The target is pyridoxine/pyridoxamine 5'-phosphate oxidase PdxH, from Pseudomonadota.

Target sequence: MTTMTLSEIANRLKKIDFCMLATKTETGAISHRPMSNNGDVEYDGDSWFFSHDDTNKVADIRRDPRVTLSFTEPPSLLGKPGIFFSIEGRATIIRERTQFQEHWVDGLERWFTQGVDTPGLVLIKVHADRIQYWDGEENGIVKV

Starting minibinder sequence: RSMKESMEAYIASLEANFPLTESDKATLADFREAIEEGADGMSDETLWRALRAYGAIIKKAYKNQ

Every structure and outcome described here is computed, and none has been measured.

The first candidate mutates aspartate 30 to asparagine in the binder's second helix, and is predicted to bind far more strongly. Both side chains touch target Arg33 and hydrogen-bond to target Ser31 and Asn56. The amide gives up a salt bridge with Arg33, and binder Ala26 and Thr27 let go of Ser31. The likely compensation is a new hydrogen bond to the backbone of target His32 and the removal of a negative charge near target Asp60. Asn30 is carried forward.

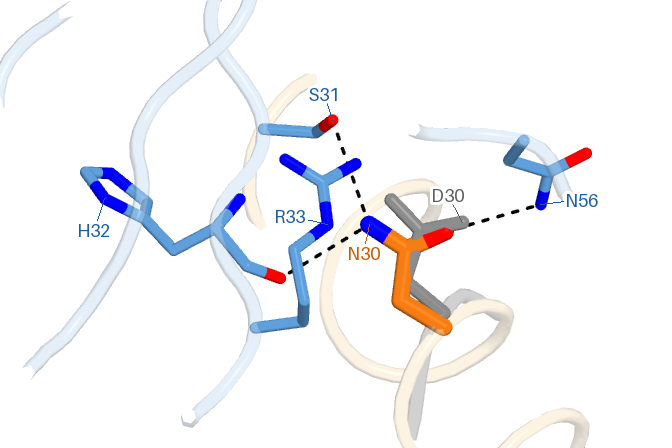
Aspartate 30 (gray) to asparagine (orange), with target Ser31, His32, Arg33 and Asn56 in blue. Each close-up shows one of several predicted models, with close polar atoms joined by dashes; some don't hold up in repeat predictions, and the text doesn't count them.

Mutating phenylalanine 31 to threonine, also in the second helix, is a large loss for predicted binding. The ring rests against target Met20 and Pro34, a nonpolar patch that a small polar side chain probably cannot cover. The candidate cannot be placed reliably on the target, and Phe31 stays.

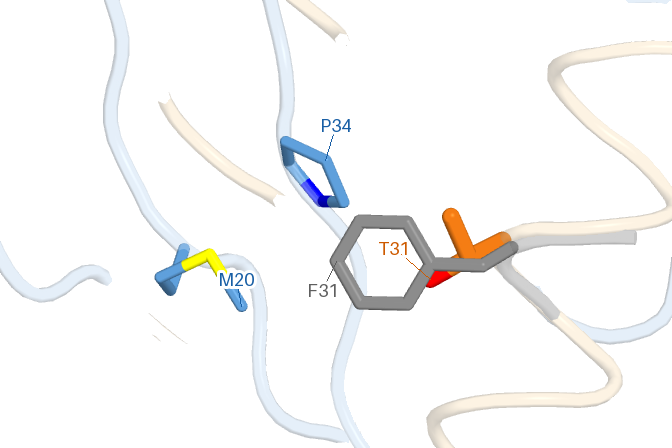
Phenylalanine 31 to threonine, beside target Met20 and Pro34.

Change threonine 21 to serine and the binder is expected to bind much like the best design so far. Neither residue makes a lasting contact with the target from this loop position, and the mutation is not kept.

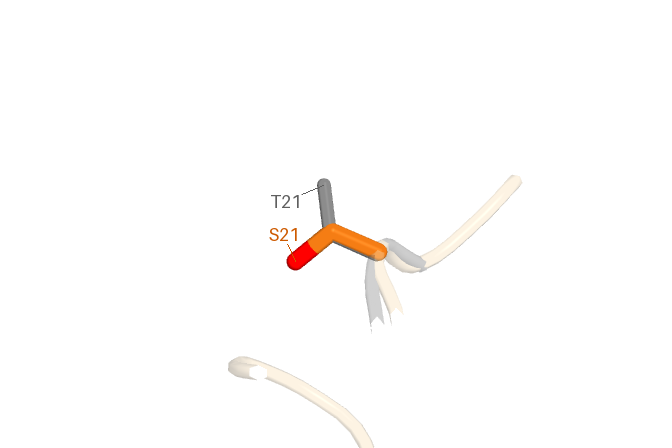
Threonine 21 to serine, with no target residue near enough to show.

Following the mutation of arginine 49 to methionine in the third helix, the binder is predicted to bind more weakly. The salt bridge to target Asp17 disappears, and methionine finds no steady partner. Binder Ala50 also leaves target Phe18, and binder Asp40 loses a hydrogen bond to target His52. Arg49 stays.

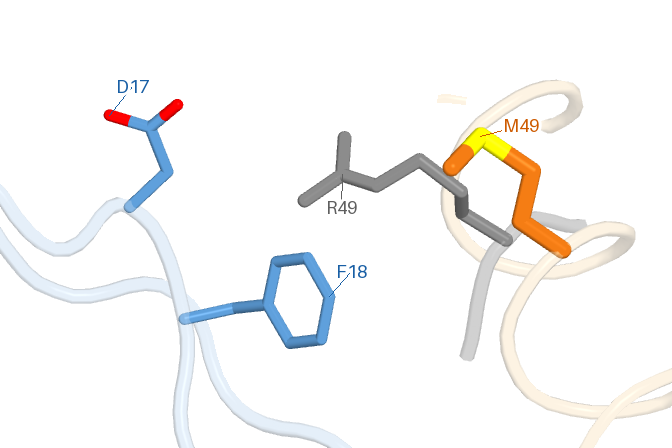
Arginine 49 to methionine, near target Asp17 and Phe18.

Mutating aspartate 40 to alanine, in the loop between the second and third helices, is a gain for modelled binding. Aspartate hydrogen-bonds to target Ser51 and His52, pairs with target Lys57 and touches target Phe112. Alanine keeps only the Phe112 contact, but binder Ala39 gains a backbone hydrogen bond to target Trp111. A better-seated loop may be worth more than the lost polar contacts. Ala40 joins Asn30 in the best design so far.

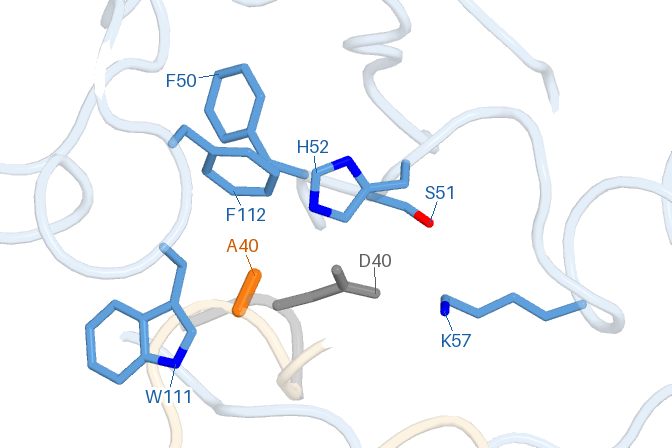
Aspartate 40 to alanine, among target Ser51, His52, Lys57, Trp111 and Phe112.

Switch phenylalanine 31 to isoleucine and the prediction is a far weaker binder, with no dependable position on the target. Isoleucine is nonpolar, so hydrophobicity alone seems insufficient: target Met20 and Pro34 may need the reach and flat face of the ring. The candidate is dropped.

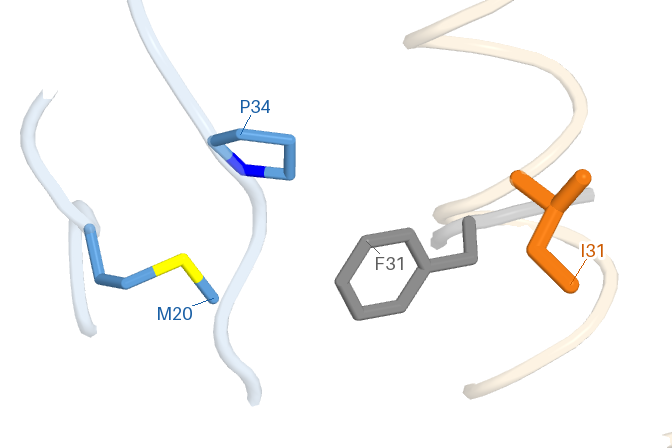
Phenylalanine 31 to isoleucine, beside target Met20 and Pro34.

With arginine 49 mutated to tyrosine, the binder is expected to bind far more weakly. In the best design so far, arginine both pairs with target Asp17 and lies against target Phe18, and tyrosine does neither. Binder Phe31, Met42 and Ala50 also lose touch with target Met20, Ser36 and Pro34, respectively. Arg49 is again retained.

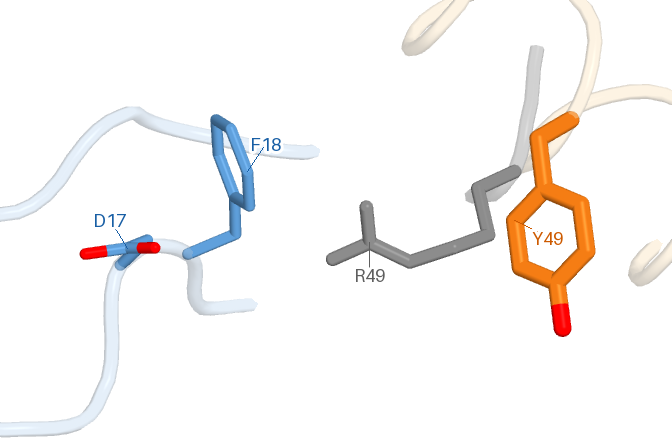
Arginine 49 to tyrosine, near target Asp17 and Phe18.

Mutating asparagine 30 to valine is a large loss for computed binding. Valine's side chain cannot form the hydrogen bonds that asparagine makes to target Ser31, Asn56 and the His32 backbone, which probably explains why no convincing bound arrangement emerges. Asn30 stays.

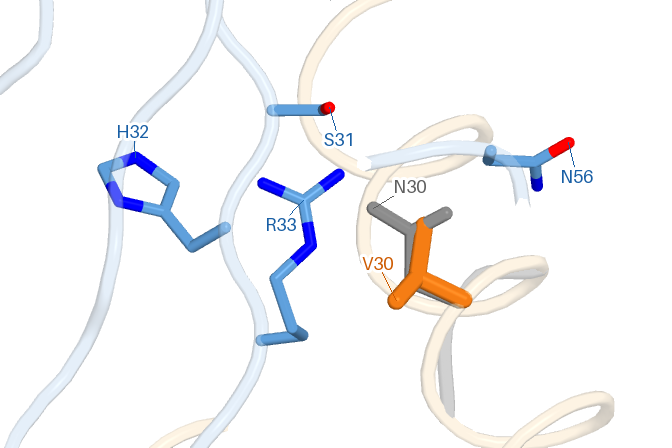
Asparagine 30 to valine, overlaid on the earlier design's pose, with target Ser31, His32, Arg33 and Asn56.

Change tyrosine 54 to valine in the third helix and the candidate is modelled as a far weaker binder, its placement uncertain. Tyrosine only grazes target His32, so its contacts do not explain a loss this large. The ring may instead support the binder's own fold, and it is retained.

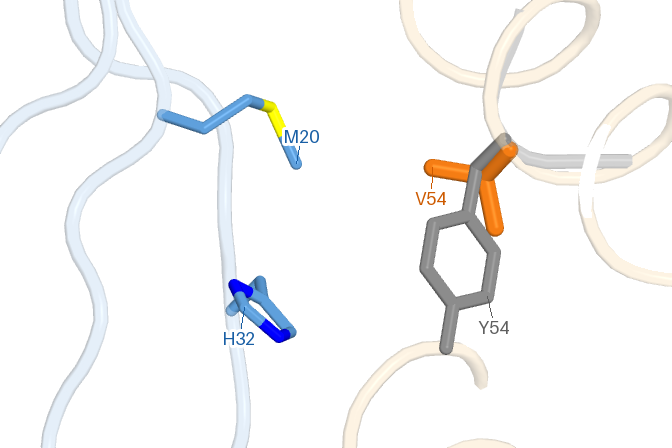
Tyrosine 54 to valine, overlaid on the earlier design's pose, with target Met20 and His32.

After mutation of asparagine 30 back to aspartate, now alongside Ala40, the binder is predicted to bind far more weakly. The salt bridge to target Arg33 returns, as do backbone hydrogen bonds from binder Ala26 and Thr27 to target Ser31. These apparently cannot offset the lost bond to the target His32 backbone and the renewed repulsion from target Asp60. Binder Arg49 also slips off target Phe18, and the reversal is dropped.

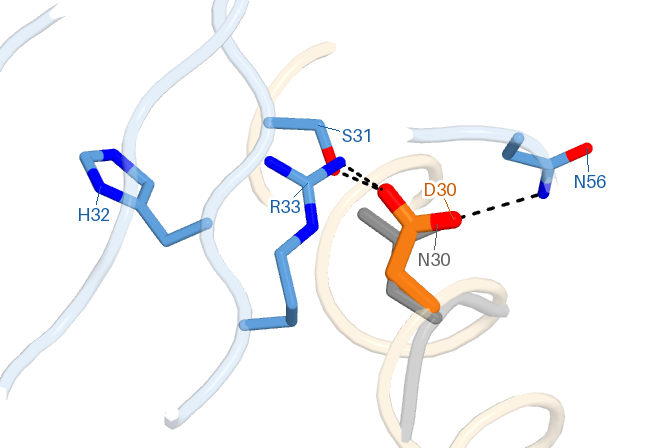
Asparagine 30 to aspartate, among target Ser31, His32, Arg33 and Asn56.

Mutating alanine 40 to tyrosine is a large loss for predicted binding. Alanine's methyl group fits against target Phe112, whereas the tyrosine candidate has no trustworthy docked position. There is probably too little room for a ring here, despite the aromatic surroundings. Ala40 stays.

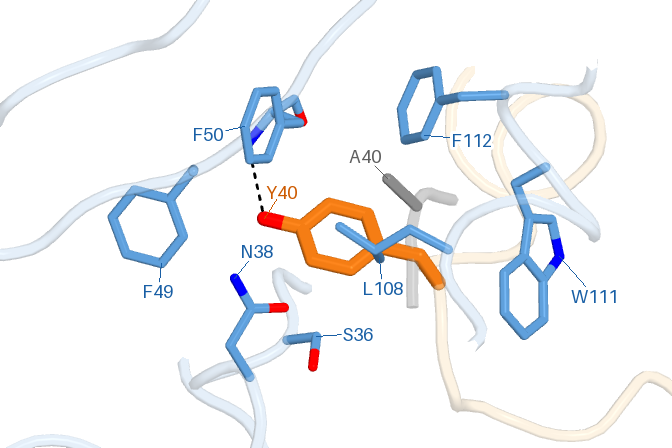
Alanine 40 to tyrosine, with target residues including Phe50, Leu108, Trp111 and Phe112.

Switch glutamate 37 to arginine, at the end of the second helix, and the binder comes out stronger in the prediction. Glutamate holds a negative charge close to target Asp54. Arginine turns that likely repulsion into a salt bridge and also lies along target His52. Arg37 is carried forward with Asn30 and Ala40.

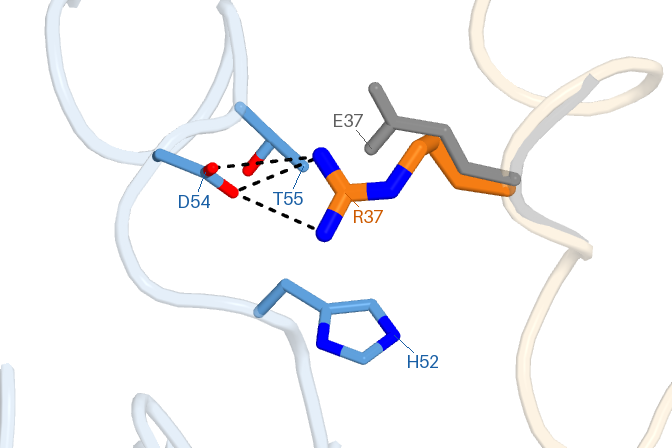
Glutamate 37 to arginine, near target His52, Asp54 and Thr55.

Following the mutation of arginine 37 to proline, the binder is expected to bind far more weakly. Both of arginine's contacts vanish, and binder Ala39, Ala40 and Met42 lose their respective contacts with target Trp111, Phe112 and Phe18. Proline's constrained backbone may redirect the following loop. New contacts, including a backbone hydrogen bond from binder Gly38 to target His52, do not compensate, so Arg37 stays.

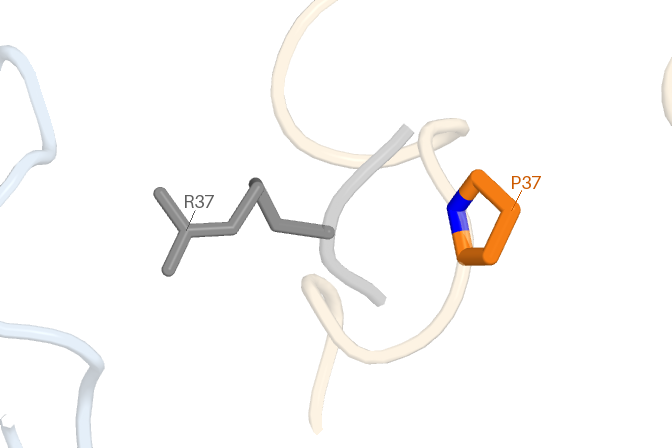
Arginine 37 to proline, with the old binder overlaid on the new pose and no target residue near enough to show.

Mutating alanine 40 to glycine is a loss for modelled binding. Without the methyl group, the residue only brushes target Phe50 and Phe112, and binder Ala39 loses its backbone bond to target Trp111. A looser loop plausibly outweighs the contacts gained by binder Glu22 with target Thr27 and Ala29, and by binder Arg37 with target His52. Glycine is not kept.

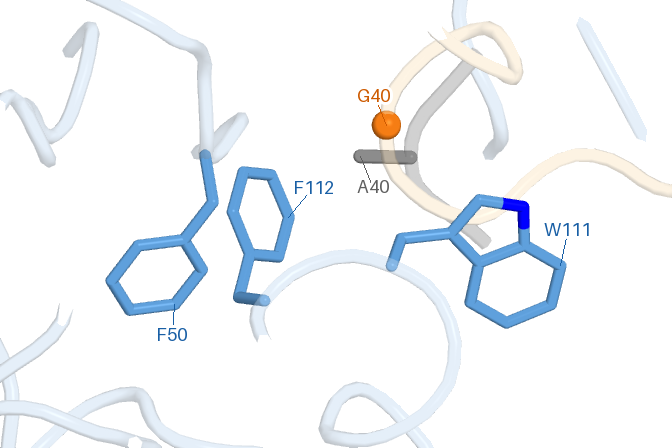
Alanine 40 to glycine, beside target Phe50, Trp111 and Phe112.

Change threonine 46 to tyrosine in the third helix and the computed result is a far weaker binder. Either residue touches target Phe18, but the larger ring seems to push other contacts apart. Binder Arg49 loses its salt bridge to target Asp17, while binder Phe31 and Met42 part from target Met20 and Ser36, respectively. Thr46 stays.

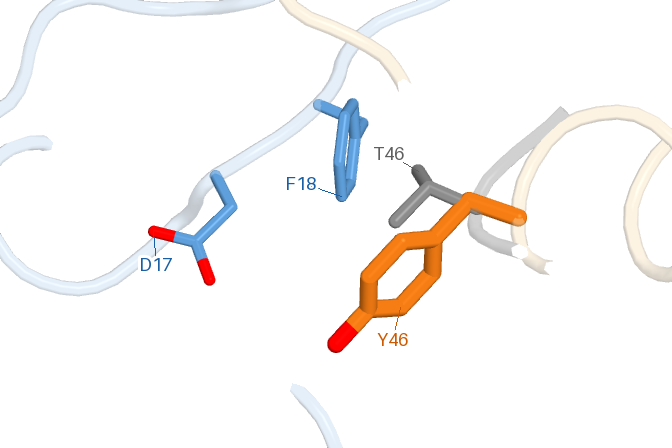
Threonine 46 to tyrosine, near target Asp17 and Phe18.

With asparagine 30 mutated to aspartate in the design that now carries Arg37, the binder is predicted to bind more weakly. As before, aspartate pairs with target Arg33 and its neighbors regain target Ser31, but it misses the target His32 backbone and brings a like charge near target Asp60. Asn30 is retained in this background too.

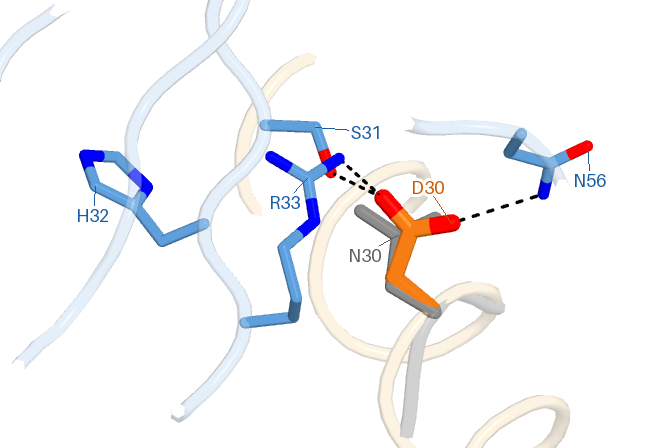
Asparagine 30 to aspartate, with target Ser31, His32, Arg33 and Asn56.

Mutating threonine 46 to lysine is about neutral for predicted binding. Lysine gives up the contact with target Phe18, leans against target Asp17, and hydrogen-bonds to that residue's backbone and to target Ser36. Binder Ala40 also reaches target Phe50. The exchange appears to be an even one, and the best design so far keeps Thr46.

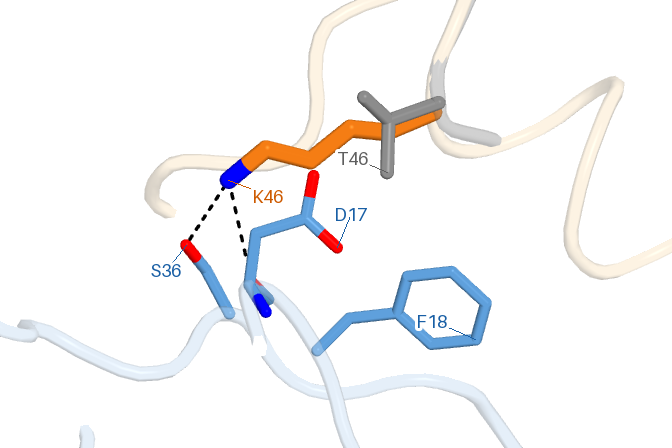
Threonine 46 to lysine, near target Asp17, Phe18 and Ser36.

Switch asparagine 30 to glutamate and the candidate is expected to be a far weaker binder. The longer acid pairs with target Arg33 and still bonds to target Asn56, but loses the hydrogen bonds to target Ser31 and the His32 backbone. Binder Glu33 also releases target Asn56, and binder Ala39 releases target Trp111, suggesting a wider shift in fit. The mutation is dropped.

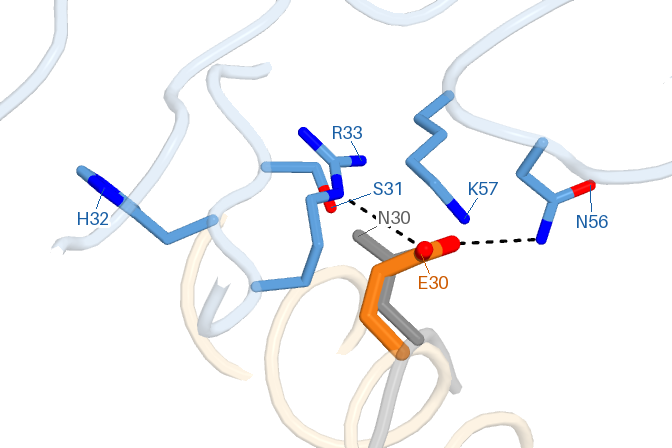
Asparagine 30 to glutamate, among target Ser31, His32, Arg33, Asn56 and Lys57.

Following the mutation of alanine 40 to serine, the binder is predicted to bind more weakly. Serine still touches target Phe112 and adds a hydrogen bond to the backbone of target Phe50, while binder Arg37 gains one to target His52. As with glycine, however, the backbone bond from binder Ala39 to target Trp111 is lost, which may matter more. Ala40 stays.

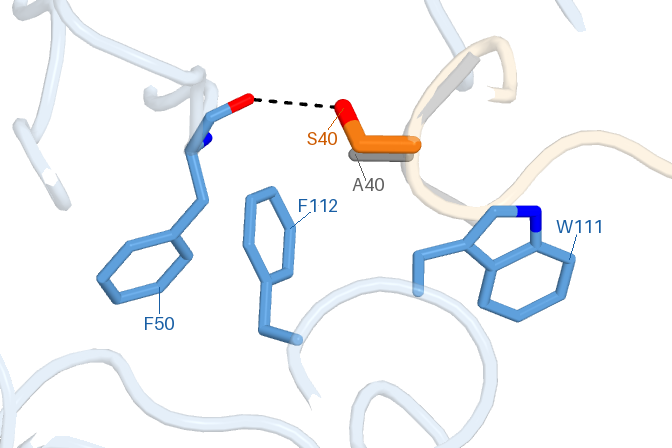
Alanine 40 to serine, beside target Phe50, Trp111 and Phe112.

The best design overall combines aspartate 30 to asparagine, glutamate 37 to arginine and aspartate 40 to alanine. Its interface is modelled with confidence, and it is predicted to bind far more strongly than the starting design.

Final sequence: RSMKESMEAYIASLEANFPLTESDKATLANFREAIERGAAGMSDETLWRALRAYGAIIKKAYKNQ

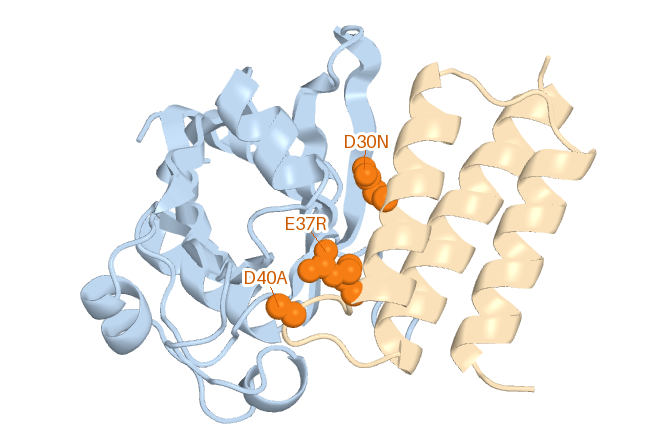
The final complex, with the target in pale blue, the binder in pale orange and the mutated side chains as orange spheres.

Along the binder's second helix, the predictions favor a neutral amide at position 30, able to hydrogen-bond to target Ser31, Asn56 and the His32 backbone. They favor an aromatic ring at 31, over target Met20 and Pro34, and a long, positive side chain at 37, beside target His52 and Asp54. In the following loop, position 40 does best with a small nonpolar side chain against target Phe112. Of the residues tried there, only alanine comes with the backbone bond from binder Ala39 to target Trp111.

On the third helix, the predictions favor arginine at 49, facing target Asp17 and Phe18, accept threonine or lysine at 46, and prefer tyrosine to valine at 54. Binder Met42 and Ala50 cover target Phe18 and Pro34, and binder Ser23, Thr27 and Glu33 bond to the target backbone, but the importance of these residues is untested.

The predictions disfavor acids at binder positions 30, 37 and 40, valine at 30, smaller branched residues at 31, proline at 37, glycine or serine at 40, tyrosine at 40 or 46, and uncharged replacements at 49. A salt bridge alone is a poor guide on this surface: two of the three retained mutations give one up, and in both the binder gains a hydrogen bond involving the backbone.